# Substitutions in a minibinder against a Chroococcidiopsis zinc finger protein

The target was the zinc finger Ogr/Delta-type domain-containing protein from Chroococcidiopsis.

Target sequence: MKQLFSSMTCCPYCGSPITLASAENIYGRKGFGRVWICTKYPDCDAYVGAHQNGSPKGSLANRQLREWRQAAHAAFDPVWQSGKMTRNAAYKWLSQQLGISKSQTHIAMFDLDRCRAVVELMQSYEKNEL

Starting binder sequence: QSAAFRRMKRLIVRFAKRIERQNKEDPIGAKYLVIYAAAVLRKAAKGEYTEDDVEYSLVFGGN

In silico complex, binder last:
């Protein structure tokens, strides 16, 4: 099995199978699309959103990691949402600052430490751009 | 006391709990989440976001 596909078959927290399911199972409402989710949910609360074609938007994340990823996004996304740079240029810059490849620079794949690094970087960046 | 008003109250409480959790571990990140939430709420006030969009953005983390 290719490495990519084996990382998609098991929950990184408990090792249980993962499955593609309606996000309604989590949110209690229609209209939120689908998620890749641990089959032990809610005892293991790991999930990640899926694109319309079913591919995952990132790696499975528990509540804590999802909240840290959102904080990293909230800190970083204004760099390109403001129009200051293109999204591609912003992610290239971010990869250089973090010392990782651009292909690794996907916040929805980041662990807690890398999310924290993004938040700290953006605080420094804002001070220097004033 | 409309149903929309009661729903918005519940969403505000749930978001406050999220911010409190984030602030214990990452006060700088919590600041950015508050700024993000302000933008979401401004879009809702303009009619650009539904109550479902606000809940998705502020409570479920926008996943």

Every structure and every effect on binding described here was computed rather than measured.

## Helix 3 and the C-terminal tail

The first variant, D52M+E55W, changed binder helix 3, where D52 lay against target F32 and E55 formed a salt bridge with target R29. The predicted interaction suffered, so the start remained the working design. M52 rested on target R29 and F32, which W55 only grazed. The added hydrophobic contact probably did not repay the lost salt bridge.

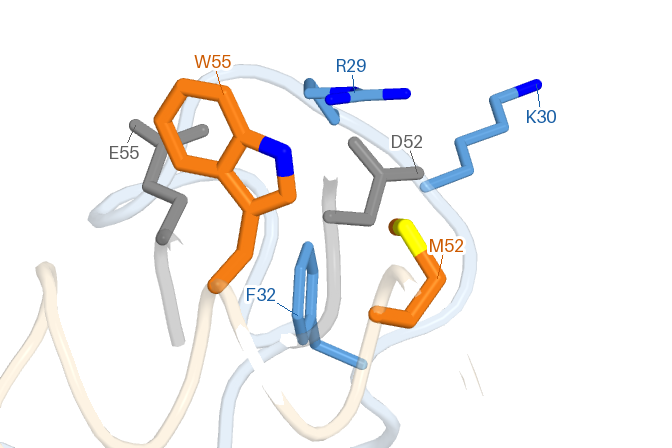
D52M+E55W near target R29, K30 and F32, with old side chains gray, new ones orange and target residues blue. Each close-up shows one of several predicted models, with close polar atoms joined by dashes; a bond that most other predictions lack is treated as absent in the text.

In R18E+S57D, binder R18 had been salt-bridged to target E67, and both R18 and the S57 backbone had hydrogen-bonded to target Q70. This variant lost much of its predicted affinity and could not be placed reliably. New carboxylates near target E67 may have been repelled.

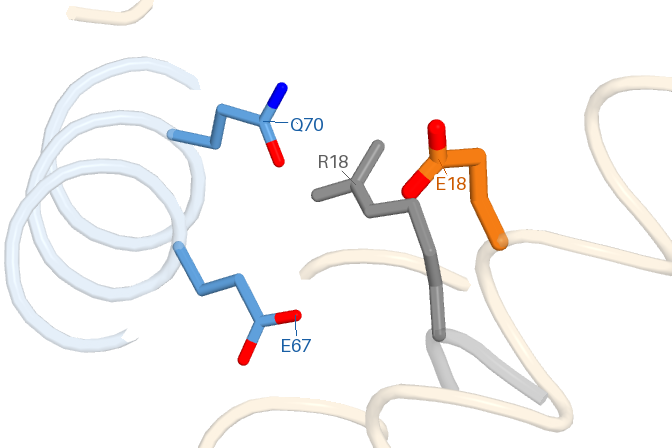
R18E with target E67 and Q70.

N63Q lengthened the binder's terminal residue, which had leaned on target R66. Modeling suggested that the binder gained affinity, and N63Q entered the working design. Q63 only brushed target G49, K57 and H73, but binder E55, L58 and V59 gained contacts with target F32, Q70 and Y27, respectively. The benefit may have come from reseating this whole segment.

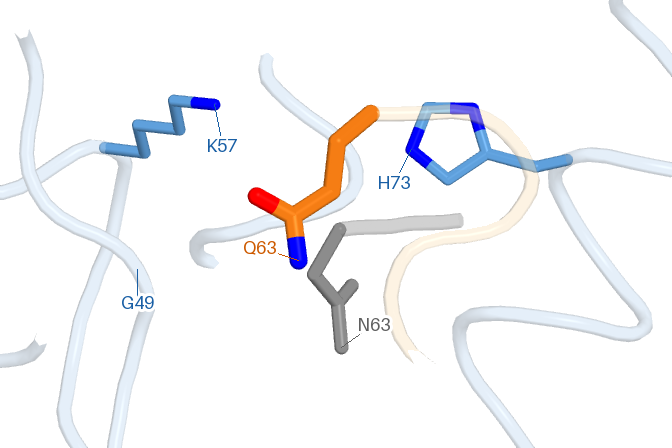
N63Q with target G49, K57 and H73, the old binder laid onto the new pose.

R21K+Q63D replaced that glutamine along with binder R21, which had lain against target R63 and paired with target E67. With these substitutions, the complex was expected to be far less stable. No dependable pose emerged, and the two effects could not be separated.

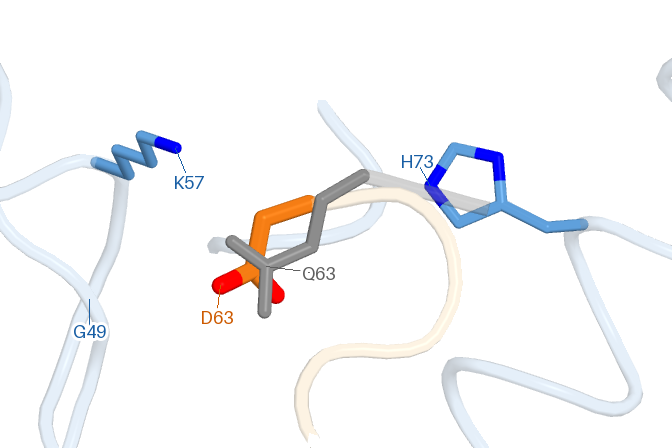
Q63D beside target G49, K57 and H73.

## Helices 1 and 2, and the tail

In Y32M+L58R, binder Y32 had covered target A74, A75, V119, M122 and E126, hydrogen-bonding to E126 and the backbone of M122 and Q123. The binder's L58 backbone had bonded to target Q70. What the pair did, basically, was cut predicted binding sharply. The pose became uncertain, plausibly because methionine could replace neither the ring nor its hydroxyl.

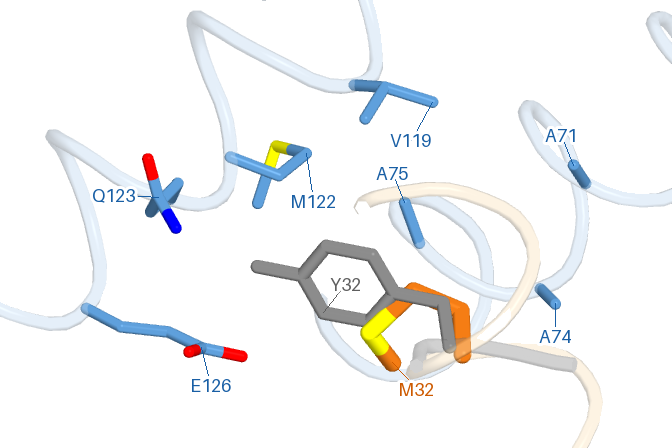
Y32M laid onto the earlier design's pose, with target A71, A74, A75, V119, M122, Q123 and E126.

Q22M+L33V altered binder Q22, which had touched target W68 and A71, and L33, which had touched target Q70 and A71. Predicted association was on par with the working design, which was retained. M22 met target E67 and W68, while V33 kept only A71. Contacts gained and lost elsewhere perhaps balanced out.

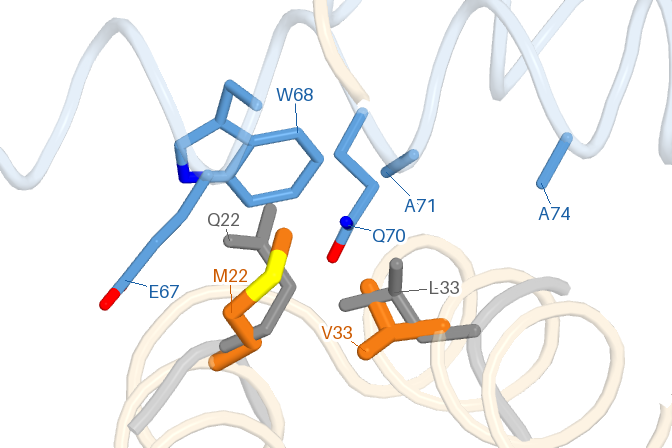
Q22M+L33V with target E67, W68, Q70, A71 and A74.

R7Q+Q63N removed a binder arginine lying against the like-charged target R29 and shortened the glutamine near target G49, K57 and H73. The modeled interaction suffered badly. Q7 scarcely reached R29, N63 had no lasting contact, and the binder shifted, breaking its R18 salt bridge to target E67. Undoing N63Q was a likely contributor.

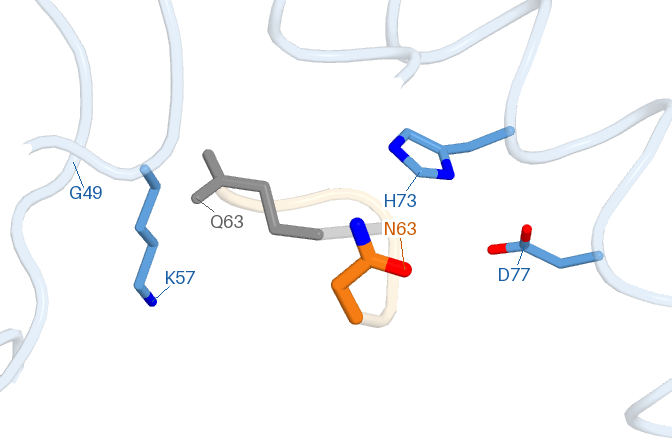
Q63N with target G49, K57, H73 and D77.

Y32L, on its own, replaced the tyrosine spanning the target helices that carry A74 and V119. The variant lost a great deal of predicted affinity and had no trustworthy pose. As with methionine, hydrophobicity alone seemed a poor substitute for a broad ring with a polar tip.

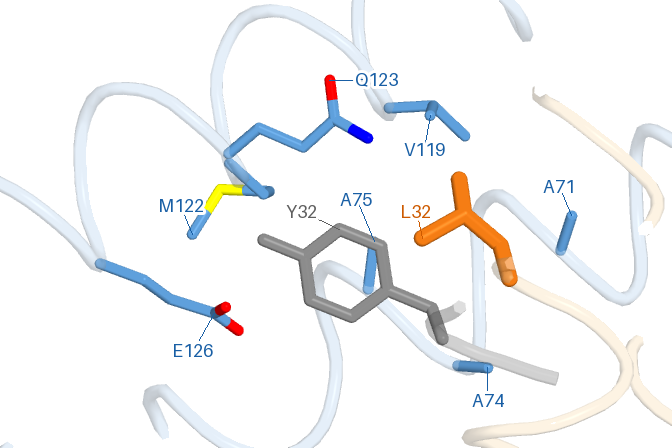
Y32L with target A71, A74, A75, V119, M122, Q123 and E126.

I19K changed a helix 1 residue with no persistent target contact. Modeling indicated a gain in affinity, and I19K was carried forward. K19 formed a salt bridge with target E67, and binder N23 gained a hydrogen bond to the same glutamate. This pairing apparently outweighed having the positive target R63 nearby.

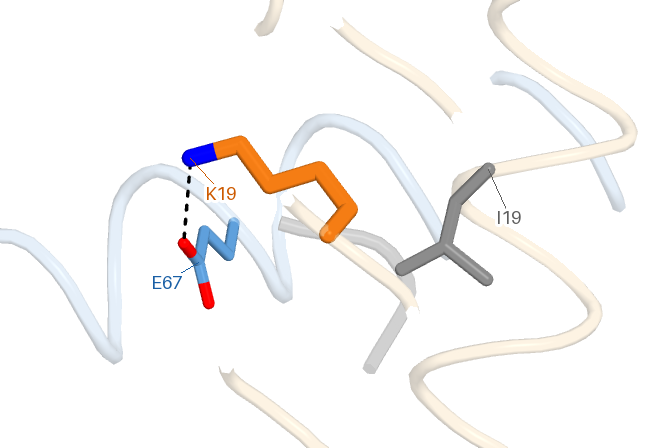
I19K with target E67.

I35K put lysine in helix 2, where isoleucine had rested on target A74. With this substitution, the complex was predicted to be much less stable. K35 hardly met A74, and binder N23 and S57 lost their hydrogen bonds to the target. An alanine methyl presumably offered nothing to compensate a charge.

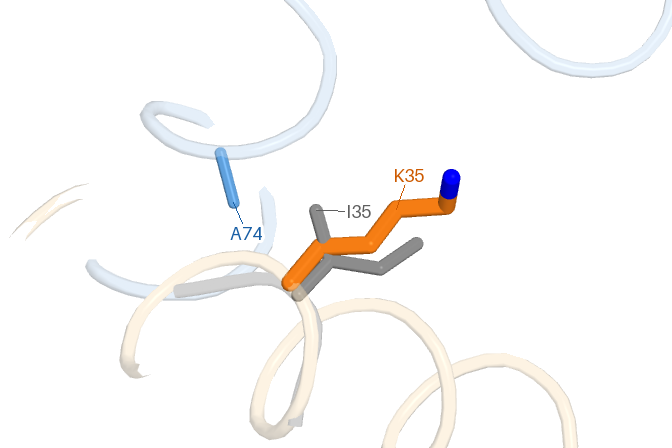
I35K with target A74.

Q63W replaced a glutamine that by now lay against target V48 and K57 and hydrogen-bonded to the G49 backbone. Its effect was to reduce predicted binding greatly. W63 kept only the K57 contact, suggesting that the bulky indole fitted this site poorly.

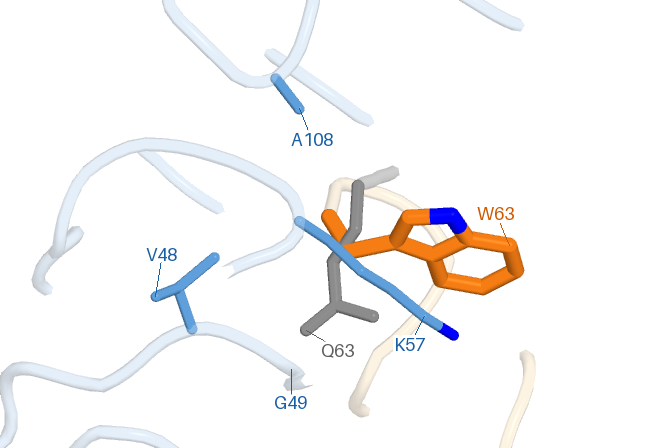
Q63W with target V48, G49, K57 and A108.

L33V, this time alone, shortened a leucine touching target E67 and Q70. Predicted association was strongly disfavored relative to the working design. V33 reached only E67, and binder Y36 and S57 lost contacts with target A74 and Q70. Leucine's reach seemed to matter here, though Q22M or the background before I19K may have cushioned the same substitution earlier.

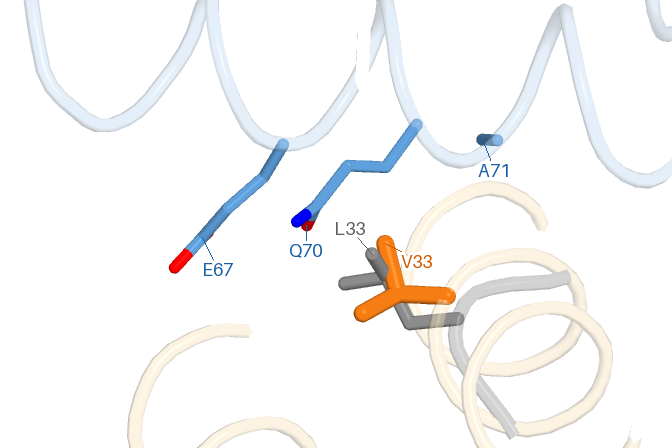
L33V with target E67, Q70 and A71.

## The turn out of helix 3

G61P changed a binder glycine whose backbone had hydrogen-bonded to target Q70. The computed interaction suffered heavily. P61 lay against target R66 and Q70 without that bond, and binder Q63 left target V48. Proline lacks an amide hydrogen and restricts the backbone, and either property could have unsettled the tail.

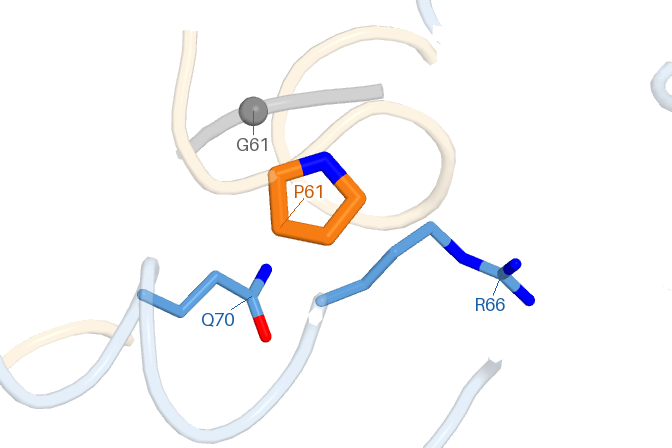
G61P with target R66 and Q70.

In I28T+V59D, binder I28 had skimmed target W68, V119 and Q123, while V59 had rested on target Y27 and bonded through its backbone to target Y47. Predicted affinity fell steeply, and no reliable pose was found. A carboxylate against this aromatic surface was the likelier culprit, though it was never tested alone.

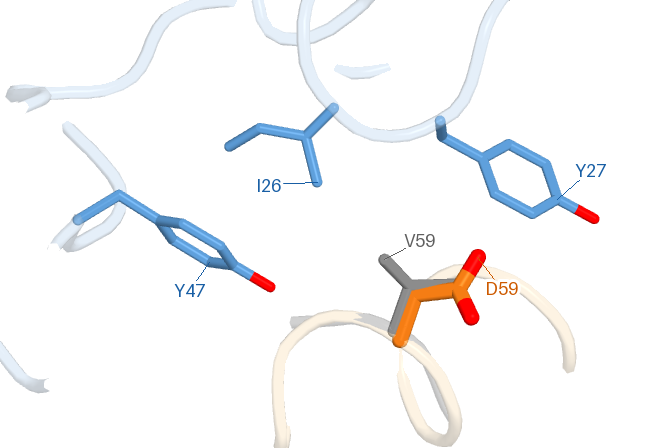
V59D laid onto the earlier design's pose, with target I26, Y27 and Y47.

Y56Q+G62Q replaced binder Y56, which had contacted target F32 and hydrogen-bonded to target K57, and G62, which had lightly touched target R69, Q70, H73, I107 and A108. Modeling suggested a large loss of affinity. In a shifted pose, Q56 met target Y27 and F32, Q62 met target Y27 and Y47, and binder K19 lost its salt bridge. Either losing the ring or crowding the glycine site could have moved the binder.

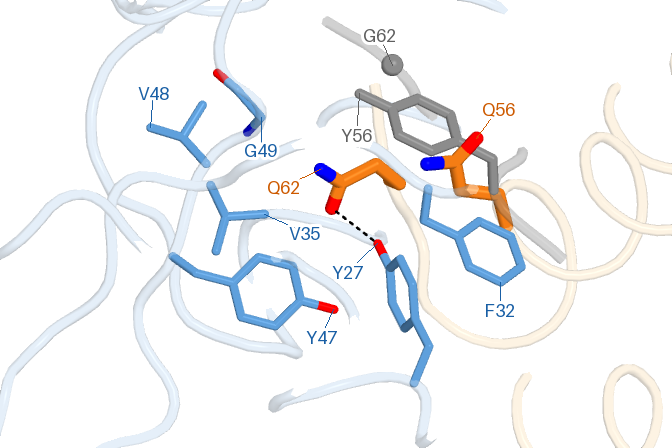
Y56Q+G62Q with target Y27, F32, V35, Y47, V48 and G49, the old binder laid onto the new pose.

## The edges of the interface

In G29L+D52K, binder G29 had only grazed target W68, while D52 had paired with target R29 and touched target F32. With both substitutions, the complex was expected to be more stable, and this became the working design. L29 settled against target E67 and W68, while K52 kept F32 without the salt bridge. Leucine plausibly filled a gap, but neither substitution was isolated.

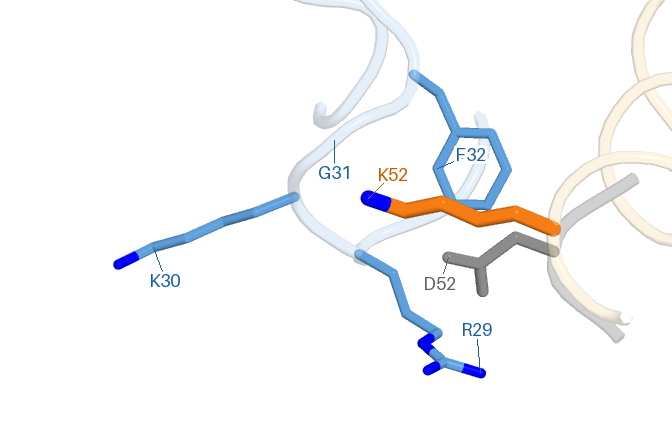
D52K with target R29, K30, G31 and F32.

I28V+E55K trimmed binder I28, loosely touching target V119 and Q123, and reversed the charge of E55, which had lain on target Y27 and F32 and paired with R29. The pair basically left predicted binding as it was and was not adopted. V28 stayed peripheral, and K55 kept the aromatic contacts despite facing a like charge. A new hydrogen bond from binder K52 to the target G31 backbone may have compensated.

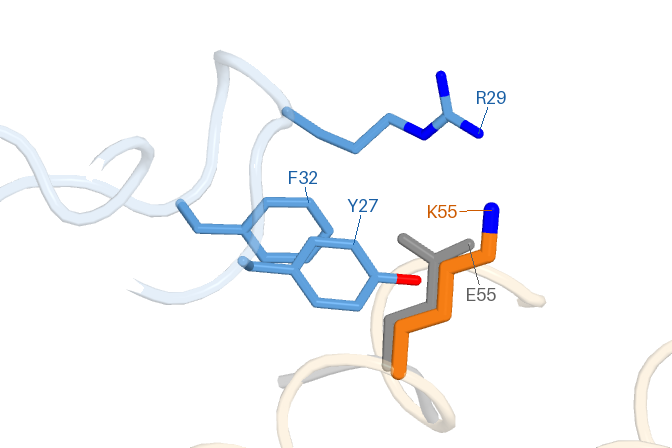
E55K with target Y27, R29 and F32.

Q63F replaced the glutamine touching target V48, G49, K57 and H73. Predicted association matched that of the working design, which kept Q63. F63 lay against target K57 and A108 and preserved its backbone hydrogen bond to target H73. Unlike tryptophan, it apparently found enough packing to offset the lost bond to G49.

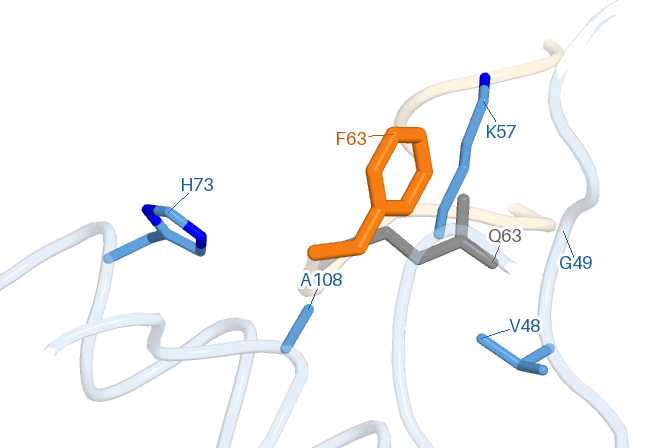
Q63F with target V48, G49, K57, H73 and A108.

E20M changed a helix 1 glutamate that made no stable contact with the target. The predicted interaction was essentially unaffected, and E20 stayed. M20 did not engage the target either, which probably explained the indifference.

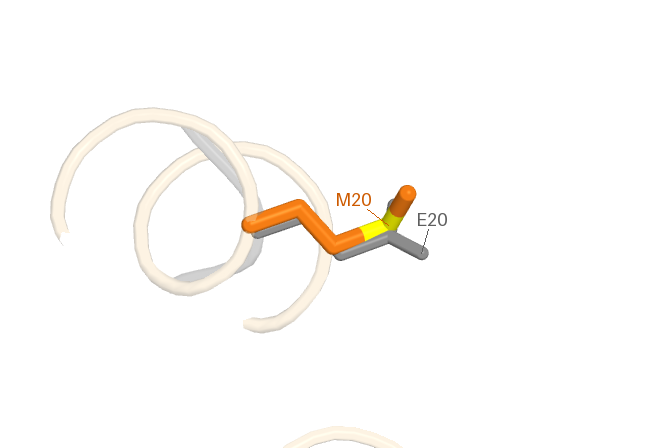
E20M, with no target residue close enough to be drawn.

## The whole interface

The best design carried I19K+G29L+D52K+N63Q. It was predicted to bind far better than the start, with a confidently modeled interface.

Final binder sequence: QSAAFRRMKRLIVRFAKRKERQNKEDPILAKYLVIYAAAVLRKAAKGEYTEKDVEYSLVFGGQ

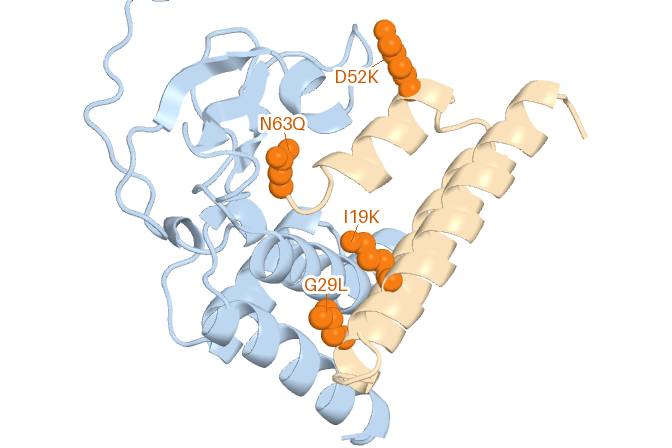
The final complex, with the target pale blue, the binder pale orange and side chains that differ from the start as orange spheres.

Against the target's helices, the predictions favored tyrosine at binder position 32, reaching from target A71 to Q123, with hydrophobic support from binder L33 and I35. They also favored lysine at position 19 to pair with target E67. Binder L29, against target W68, was favored together with K52.

At the target's aromatic patch of Y27, F32 and Y47, the preferred models used binder Y56, V59 and F60, although F60 was never varied. The salt bridges to target R29 appeared dispensable. The tail did best with glycines at 61 and 62 and glutamine or phenylalanine at 63.

The predictions argued against an aliphatic residue at binder position 32, lysine at 35, proline at 61, asparagine or tryptophan at 63 and, depending on context, valine at 33. Acidic residues at 18, 57, 59 and 63 also appeared only in strongly disfavored variants, though always alongside a second substitution.